Biochemist: The target is a bacterial glutaredoxin domain-containing protein: MVKLNDGSEVELELFKFDSCPFCVRVLRKIQELGVEGITLRDTMREPGANAELIERGGKRQVPCLFIDGKAMYESGDINAWLQANVAG

The starting nanobody, numbered sequentially along its chain, is: QWQLVESGGGLVQAGGSLRLSCTASGRIESVEISGWYRQTAGNEREWVAFIDSGGTTDYADSVKGRFTISRDNAKNTVYLQMNSLKPEDTAVYYCARFVGQGYTPGGEHYWGQGTPVTVSS

This is the structural model for those sequences.
């Protein structure tokens, strides 16, 4: 669980792979903000993760951040959400 | 149709420098990220450096402080300045350009042919 700026807690899962340039943008933002507790899912190394991403999110695209199970795509949108909601 | 062409690779002694260039032969609209990867025999292609449309750069830990990515939009060219080269930097270097705000397998992303770099001890 990750504590948001409004005091609520959410489950955050990030689907990514390490050499994905858009995924790197999100991972660097997470590091910049010091966010801890995000579950990392590797679509290239974890068996079944890519299929799960498609089933749950509807798109074969990374990065994808699940916020209490709701998918958010687009690295720019993800970083804006993190900046606004998770302590920085 | 357009393509990416790398140049500037070659043989260099450890401690030396090389500058790689990657020129697109046509217009690529909406390129968000340009970057460099490298690959050694028997291993996965790994990312080296990225520069985004806003000019923000990022580097793999193994090259940070030694490599600098830059671009010249008028020449449609992205550069990789490689300083303080080490034998472990020996690889085929590939440039890439990525369209959009996310990576989709089979999506709109473009790769060069690769340029070999050999760093001798």
């Amino acid at each position: 669980m990750v504590k948001l700026n409004d005091g609520s807690e959410v489950e955050l899962e990030l689907f990514k792979f390490d050499s994905c340039p858009f995924c790197v943008r999100v991972l660097r933002k997470i590091q910049e903000l010091g966010v801890e507790g995000i579950t990392l899912r590797d679509t290239m190394r974890e068996p079944g993760a890519n299929a799960e991403l498609i089933e749950r999110g509807g798109k074969r695209q990374v990065p994808c951040l699940f916020i209490d199970g709701k998918a958010m795509y687009e690295s720019g949108d993800i970083n804006a959400w993190l900046q606004a909601n998770v302590a920085g | 149709q357009w393509q990416l062409v790398e140049s500037g690779g070659g043989l260099v002694q450890a401690g030396g420098s090389l500058r790689l260039s990657c020129t697109a032969s046509g217009r690529i609209e909406s390129v968000e990220i340009s970057g460099w990867y490298r690959q050694t025999a028997g291993n996965e292609r790994e990312w080296v450096a990225f520069i985004d449309s806003g000019g923000t750069t990022d580097y793999a830990d193994s090259v940070k402080g030694r490599f600098t990515i830059s671009r010249d939009n008028a020449k449609n060219t992205v550069y990789l300045q490689m300083n303080s080269l080490k034998p472990e930097d020996t690889a085929v270097y590939y440039c890439a350009r990525f369209v959009g705000q996310g990576y989709t397998p089979g999506g709109e992303h473009y790769w060069g042919q690769g340029t070999p770099v050999t760093v001798s001890s």

Structural biologist: All structures and binding changes here are computed predictions, not measurements.

Biochemist: In the first trial, does changing the binder's Gly100 to Leu and Gly102 to Val improve complementarity?

Structural biologist: No, predicted binding worsens greatly. Both CDR3 glycines lightly touch target Phe22, and Gly102 also brushes target Gln61, Val62 and Glu74. The variant has no reliable pose, so crowding is only a possible explanation.

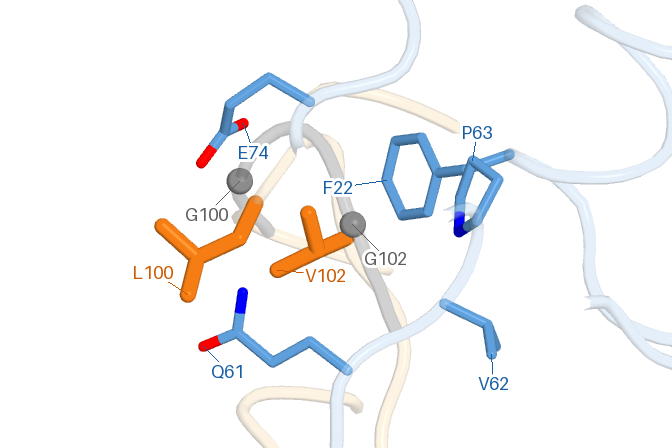
Gly100 to Leu and Gly102 to Val, with old side chains gray, new ones orange and target residues, including Phe22, Gln61 and Glu74, blue. These views use one predicted model apiece and draw its polar contacts as dashes; a bond that most other predictions lack is treated as absent in the text.

Biochemist: Are Asp58 to Tyr and Gln101 to Phe likely to strengthen the starting design's binding?

Structural biologist: Yes, likely, and both carry forward. Position 58 trades a salt bridge with target Arg28 for packing against the target helix at Val24, Arg25 and Arg28. Position 101 loses a hydrogen bond to target Arg25 but still packs against target Glu74 and pairs backbones with Ser75. Binder Tyr103 also gains contact with target Cys20. Broader packing may explain the gain, though neither replacement is isolated.

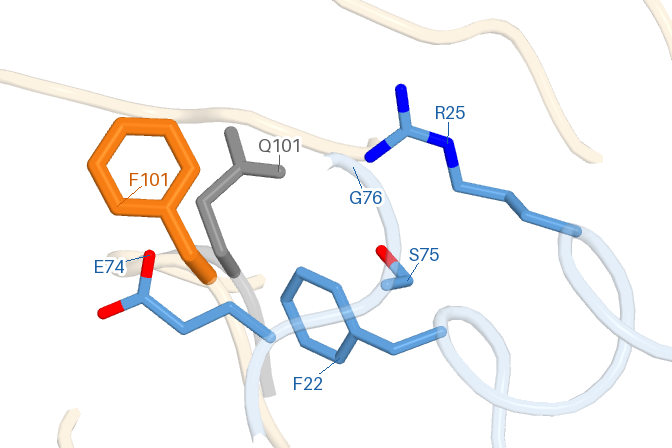
Gln101 to Phe, with target Arg25, Glu74 and Ser75.

Biochemist: Is complex formation favoured or disfavoured by Ser53 to Arg with Phe101 to Gln?

Structural biologist: Neither, in the model, so neither is kept. Position 53 makes no lasting contact either way. Gln101 adds hydrogen bonds to target Arg25, Ser75 and Gly76, while binder Tyr103 loses its Cys20 contact. This suggests the earlier gain owes more to position 58.

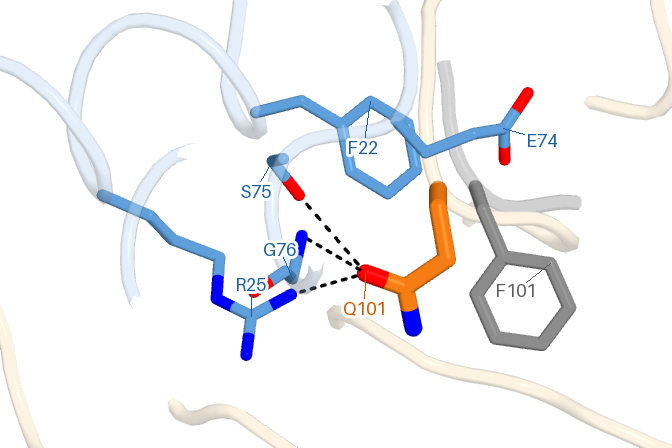
Phe101 to Gln, with target Arg25, Ser75 and Gly76.

Biochemist: Does Asp52 to Glu leave binding unchanged?

Structural biologist: Yes, predicted binding is essentially unchanged, and Asp52 stays. Either acid in this CDR2 position forms a salt bridge with target Arg25. The longer glutamate also packs against it, while other contacts reshuffle without net benefit.

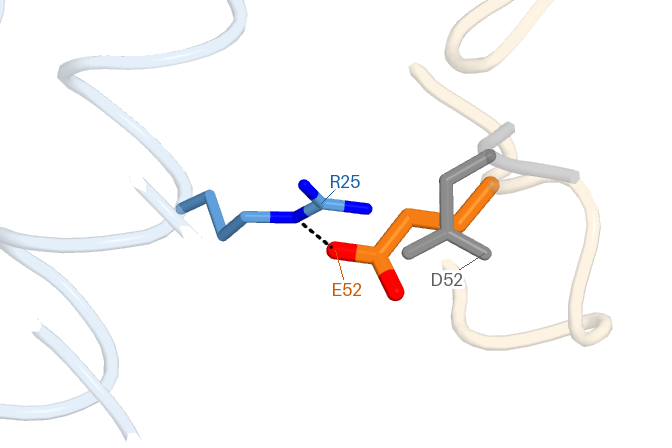
Asp52 to Glu, beside target Arg25.

Biochemist: Is the Thr104 to Ser version a better binder than the best design so far?

Structural biologist: No, they are predicted to be on par, so Thr104 stays. Threonine rests against target Gln61, whereas serine only grazes Arg60 and Gln61. The methyl group apparently contributes little.

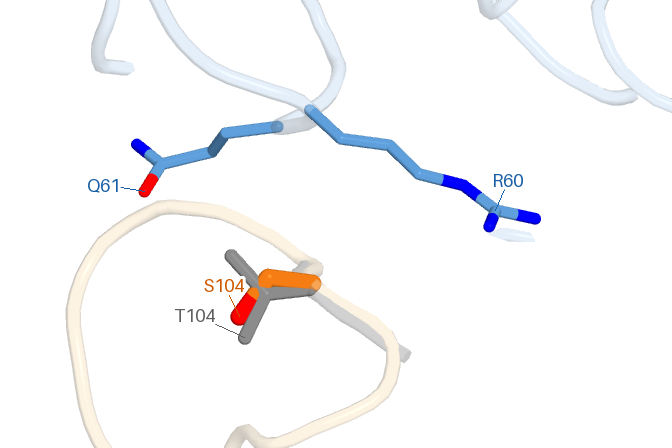
Thr104 to Ser, with target Arg60 and Gln61.

Biochemist: Does Phe101 to Ala improve complementarity?

Structural biologist: No, modelled binding is unchanged, and Phe101 stays. Alanine still packs against target Glu74, though the backbone hydrogen bond with Ser75 disappears. Both the ring and that bond seem dispensable.

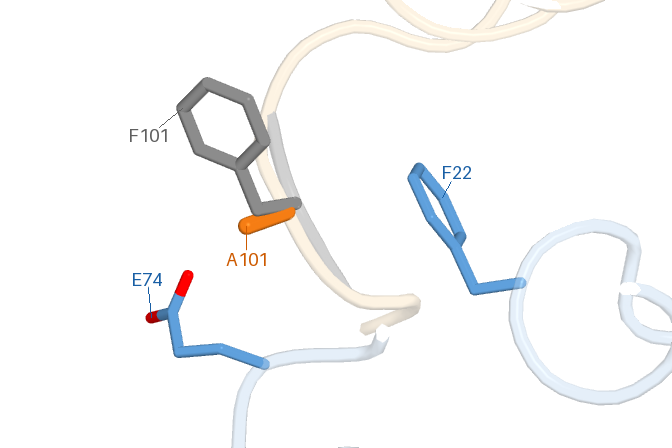
Phe101 to Ala, with target Phe22 and Glu74.

Biochemist: Is Phe101 to His likely to strengthen binding?

Structural biologist: No, it is probably neutral, and is not kept. Histidine gives up the packing and backbone bond, merely brushing target Phe22, Glu74 and Ser75. Again, little seems to depend on this side chain.

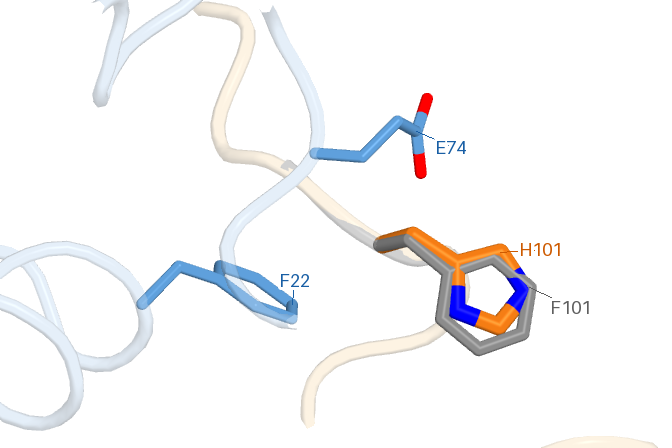
Phe101 to His, with target Phe22 and Glu74.

Biochemist: Is complex formation favoured or disfavoured by Gly102 to Val?

Structural biologist: Disfavoured, the model predicts. Glycine's light contacts give way to packing against target Gln61 and Glu74, but binder Phe101 loses its own Glu74 contact. A branched side chain may displace the loop.

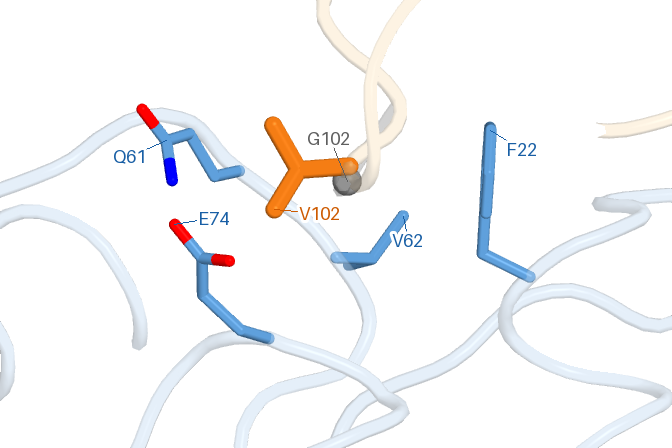
Gly102 to Val, with target Phe22, Gln61, Val62 and Glu74.

Biochemist: Do Phe101 to Leu and Gly102 to Tyr leave binding unchanged?

Structural biologist: No, predicted binding goes down. Tyr102 presses against target Gln61 and Glu74, while Leu101 loses the Glu74 packing and Ser75 bond. Given the tolerance at 101, losing glycine is the likelier cause, though this trial cannot separate them.

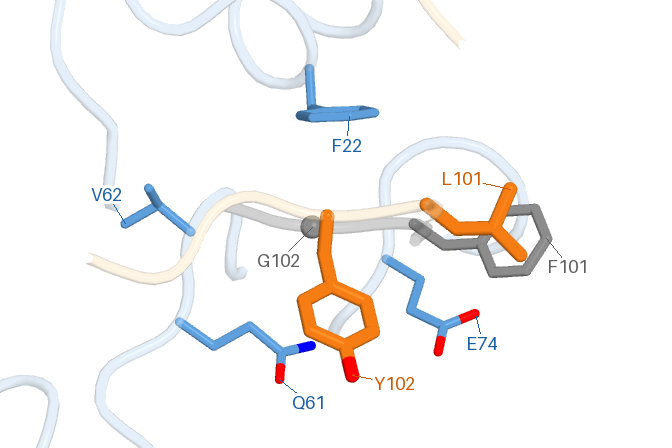
Phe101 to Leu and Gly102 to Tyr, with target Phe22, Gln61 and Glu74.

Biochemist: Does the Gly102 to Ser version bind better than the best design so far?

Structural biologist: No, it is predicted to be poorer, despite packing against target Gln61 and hydrogen bonding to it. Since even a small side chain costs something, the loop may need glycine's backbone freedom. Gly102 stays.

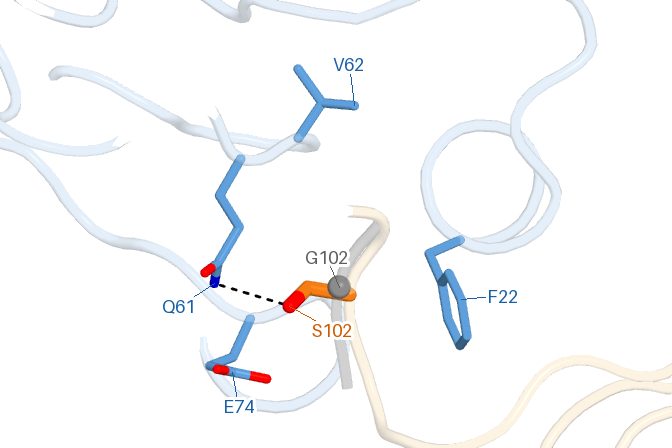
Gly102 to Ser, with target Gln61, Val62 and Glu74.

Biochemist: Do Phe98 to Trp and Tyr103 to Asn improve complementarity?

Structural biologist: No, computed binding worsens sharply. Trp98 retains contact with target Pro21 and Phe22. Asn103 loses tyrosine's packing against target Phe17, Cys20 and Val62 and its backbone bond with Val62, meeting Gln61 and Glu74 instead. Binder Glu32 also loses its salt bridge with target Arg25. Vacating the hydrophobic patch plausibly hurts, although Trp98 may contribute.

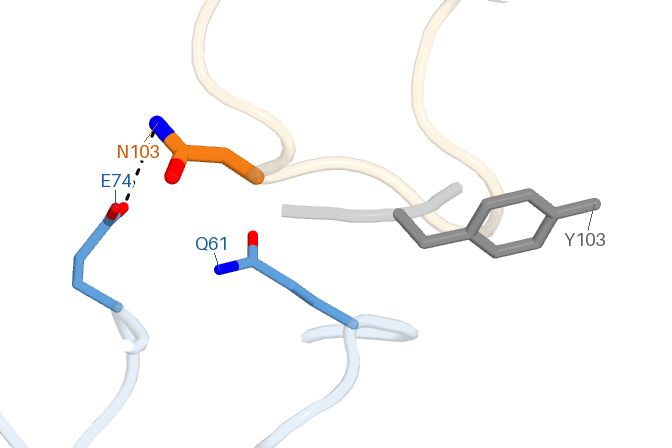
Tyr103 to Asn, with the old binder overlaid on the new pose beside target Gln61 and Glu74.

Biochemist: Is Tyr58 to Asn likely to strengthen binding?

Structural biologist: No, probably neutral, so Tyr58 stays. Asparagine still packs against target Val24 and Arg28, though not Arg25. The ring seems unnecessary, and what may matter is an uncharged residue reaching Val24, which the original aspartate does not.

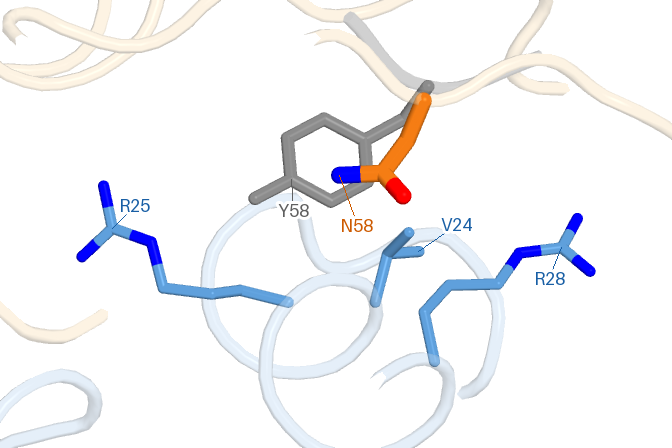
Tyr58 to Asn, with target Val24, Arg25 and Arg28.

Biochemist: Is complex formation favoured or disfavoured by Tyr103 to Trp?

Structural biologist: Favoured in the prediction, and it carries forward. Tryptophan keeps the contacts with target Phe17, Cys20 and Val62, including the backbone bond, and adds Phe22. Its larger ring system probably covers this hydrophobic patch more fully.

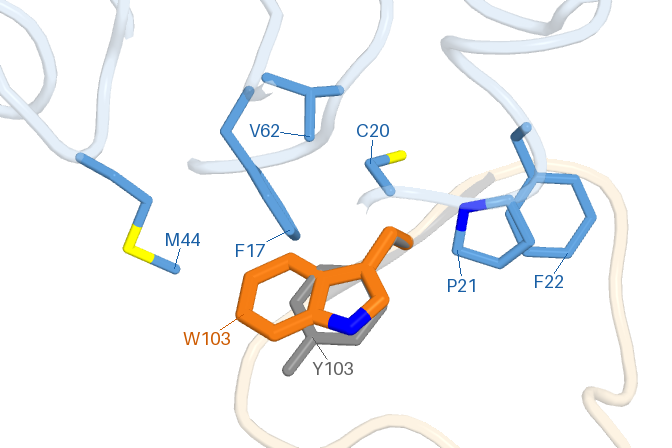
Tyr103 to Trp, with target Phe17, Cys20, Phe22 and Val62.

Biochemist: Do Glu32 to Asp and Trp103 to Val leave binding unchanged?

Structural biologist: No, predicted binding drops steeply. In CDR1, the shorter Asp32 still touches target Phe22 but loses the Arg25 salt bridge. Val103 keeps the backbone bond with target Val62 but no longer packs against it. Either loss could matter.

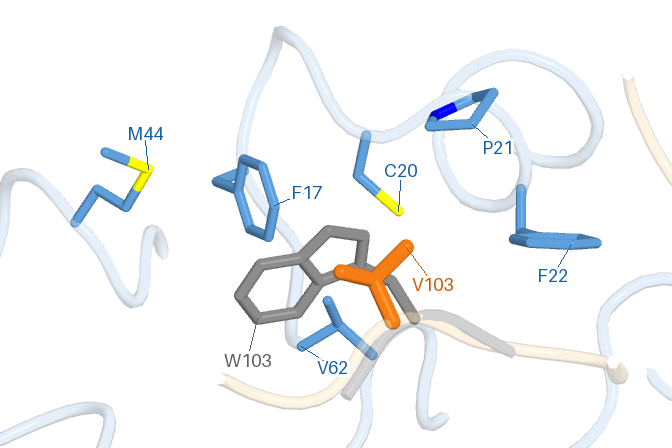
Trp103 to Val, with target Phe17, Cys20, Phe22 and Val62.

Biochemist: With Phe98 to Arg and Phe101 to Thr, is the binder better than the best design so far?

Structural biologist: No, it is predicted to be far poorer. No dependable pose emerges, so contacts cannot explain the result. Phe98 ordinarily lies against target Pro21 and Phe22, a nonpolar surface that would presumably suit a charge badly.

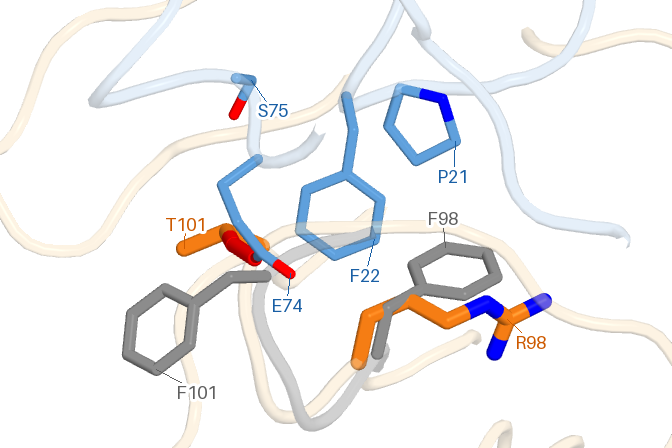
Phe98 to Arg and Phe101 to Thr, with target Pro21, Phe22, Glu74 and Ser75.

Biochemist: Do Phe98 to Leu and Thr104 to Tyr improve complementarity?

Structural biologist: No, modelled binding worsens greatly. Leu98 still meets target Pro21 and Phe22, and Tyr104 still meets target Gln61, but binder Trp103 loses its packing against Val62. Either replacement might shift CDR3 enough to loosen the tryptophan's fit.

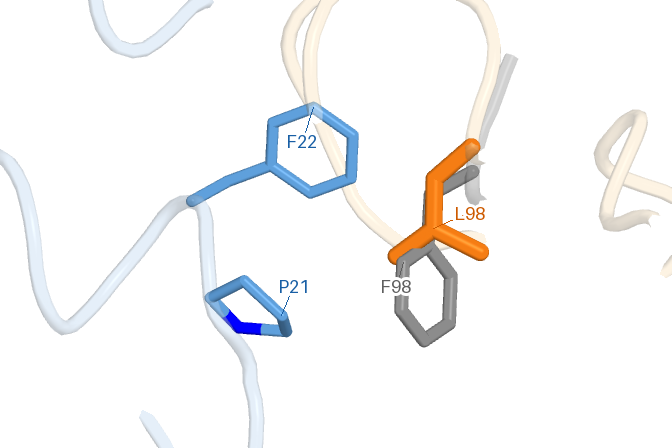
Phe98 to Leu, with target Pro21 and Phe22.

Biochemist: Is Trp103 to Ile likely to strengthen binding?

Structural biologist: No, it is predicted to weaken it severely. Isoleucine keeps the backbone bond and touches target Phe17, Cys20, Pro21 and Phe22, but loses the Val62 packing. Hydrophobicity alone seems insufficient without an aromatic ring's reach.

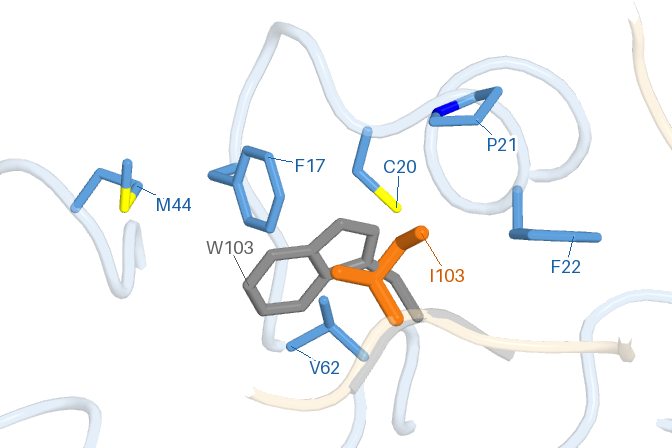
Trp103 to Ile, with target Phe17, Cys20, Pro21, Phe22 and Val62.

Biochemist: Which design is best overall?

Structural biologist: The one combining Asp58 to Tyr, Gln101 to Phe and Tyr103 to Trp. It has a confidently modelled interface and is predicted to bind far better than the start: QWQLVESGGGLVQAGGSLRLSCTASGRIESVEISGWYRQTAGNEREWVAFIDSGGTTYYADSVKGRFTISRDNAKNTVYLQMNSLKPEDTAVYYCARFVGFGWTPGGEHYWGQGTPVTVSS

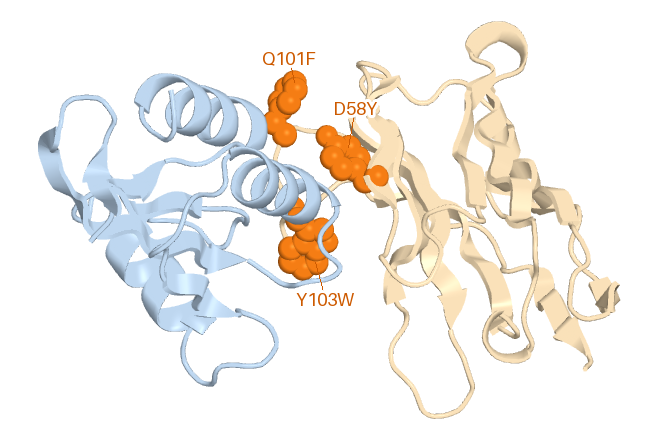
The final complex, with the target pale blue, the binder pale orange and side chains differing from the start as orange spheres.

Biochemist: What does this target want from a binder?

Structural biologist: The predictions favour a large aromatic at binder position 103, with tryptophan the best tried, spanning target Phe17, Cys20, Phe22 and Val62 while pairing backbones with Val62. They favour glycine at 102 and apparently phenylalanine at 98, against target Pro21 and Phe22, although 98 is never changed alone.

Along the target helix, the preferred design has acids at 32 and 52 pairing with target Arg25. Either acid serves at 52, while 32 may need glutamate's length. Uncharged tyrosine or asparagine suits 58. Position 101 is tolerant, and 104 accepts serine as well as threonine.

The predictions argue against side chains at 102, even those adding contacts, against smaller nonaromatic residues at 103 and, more tentatively, against replacing Phe98.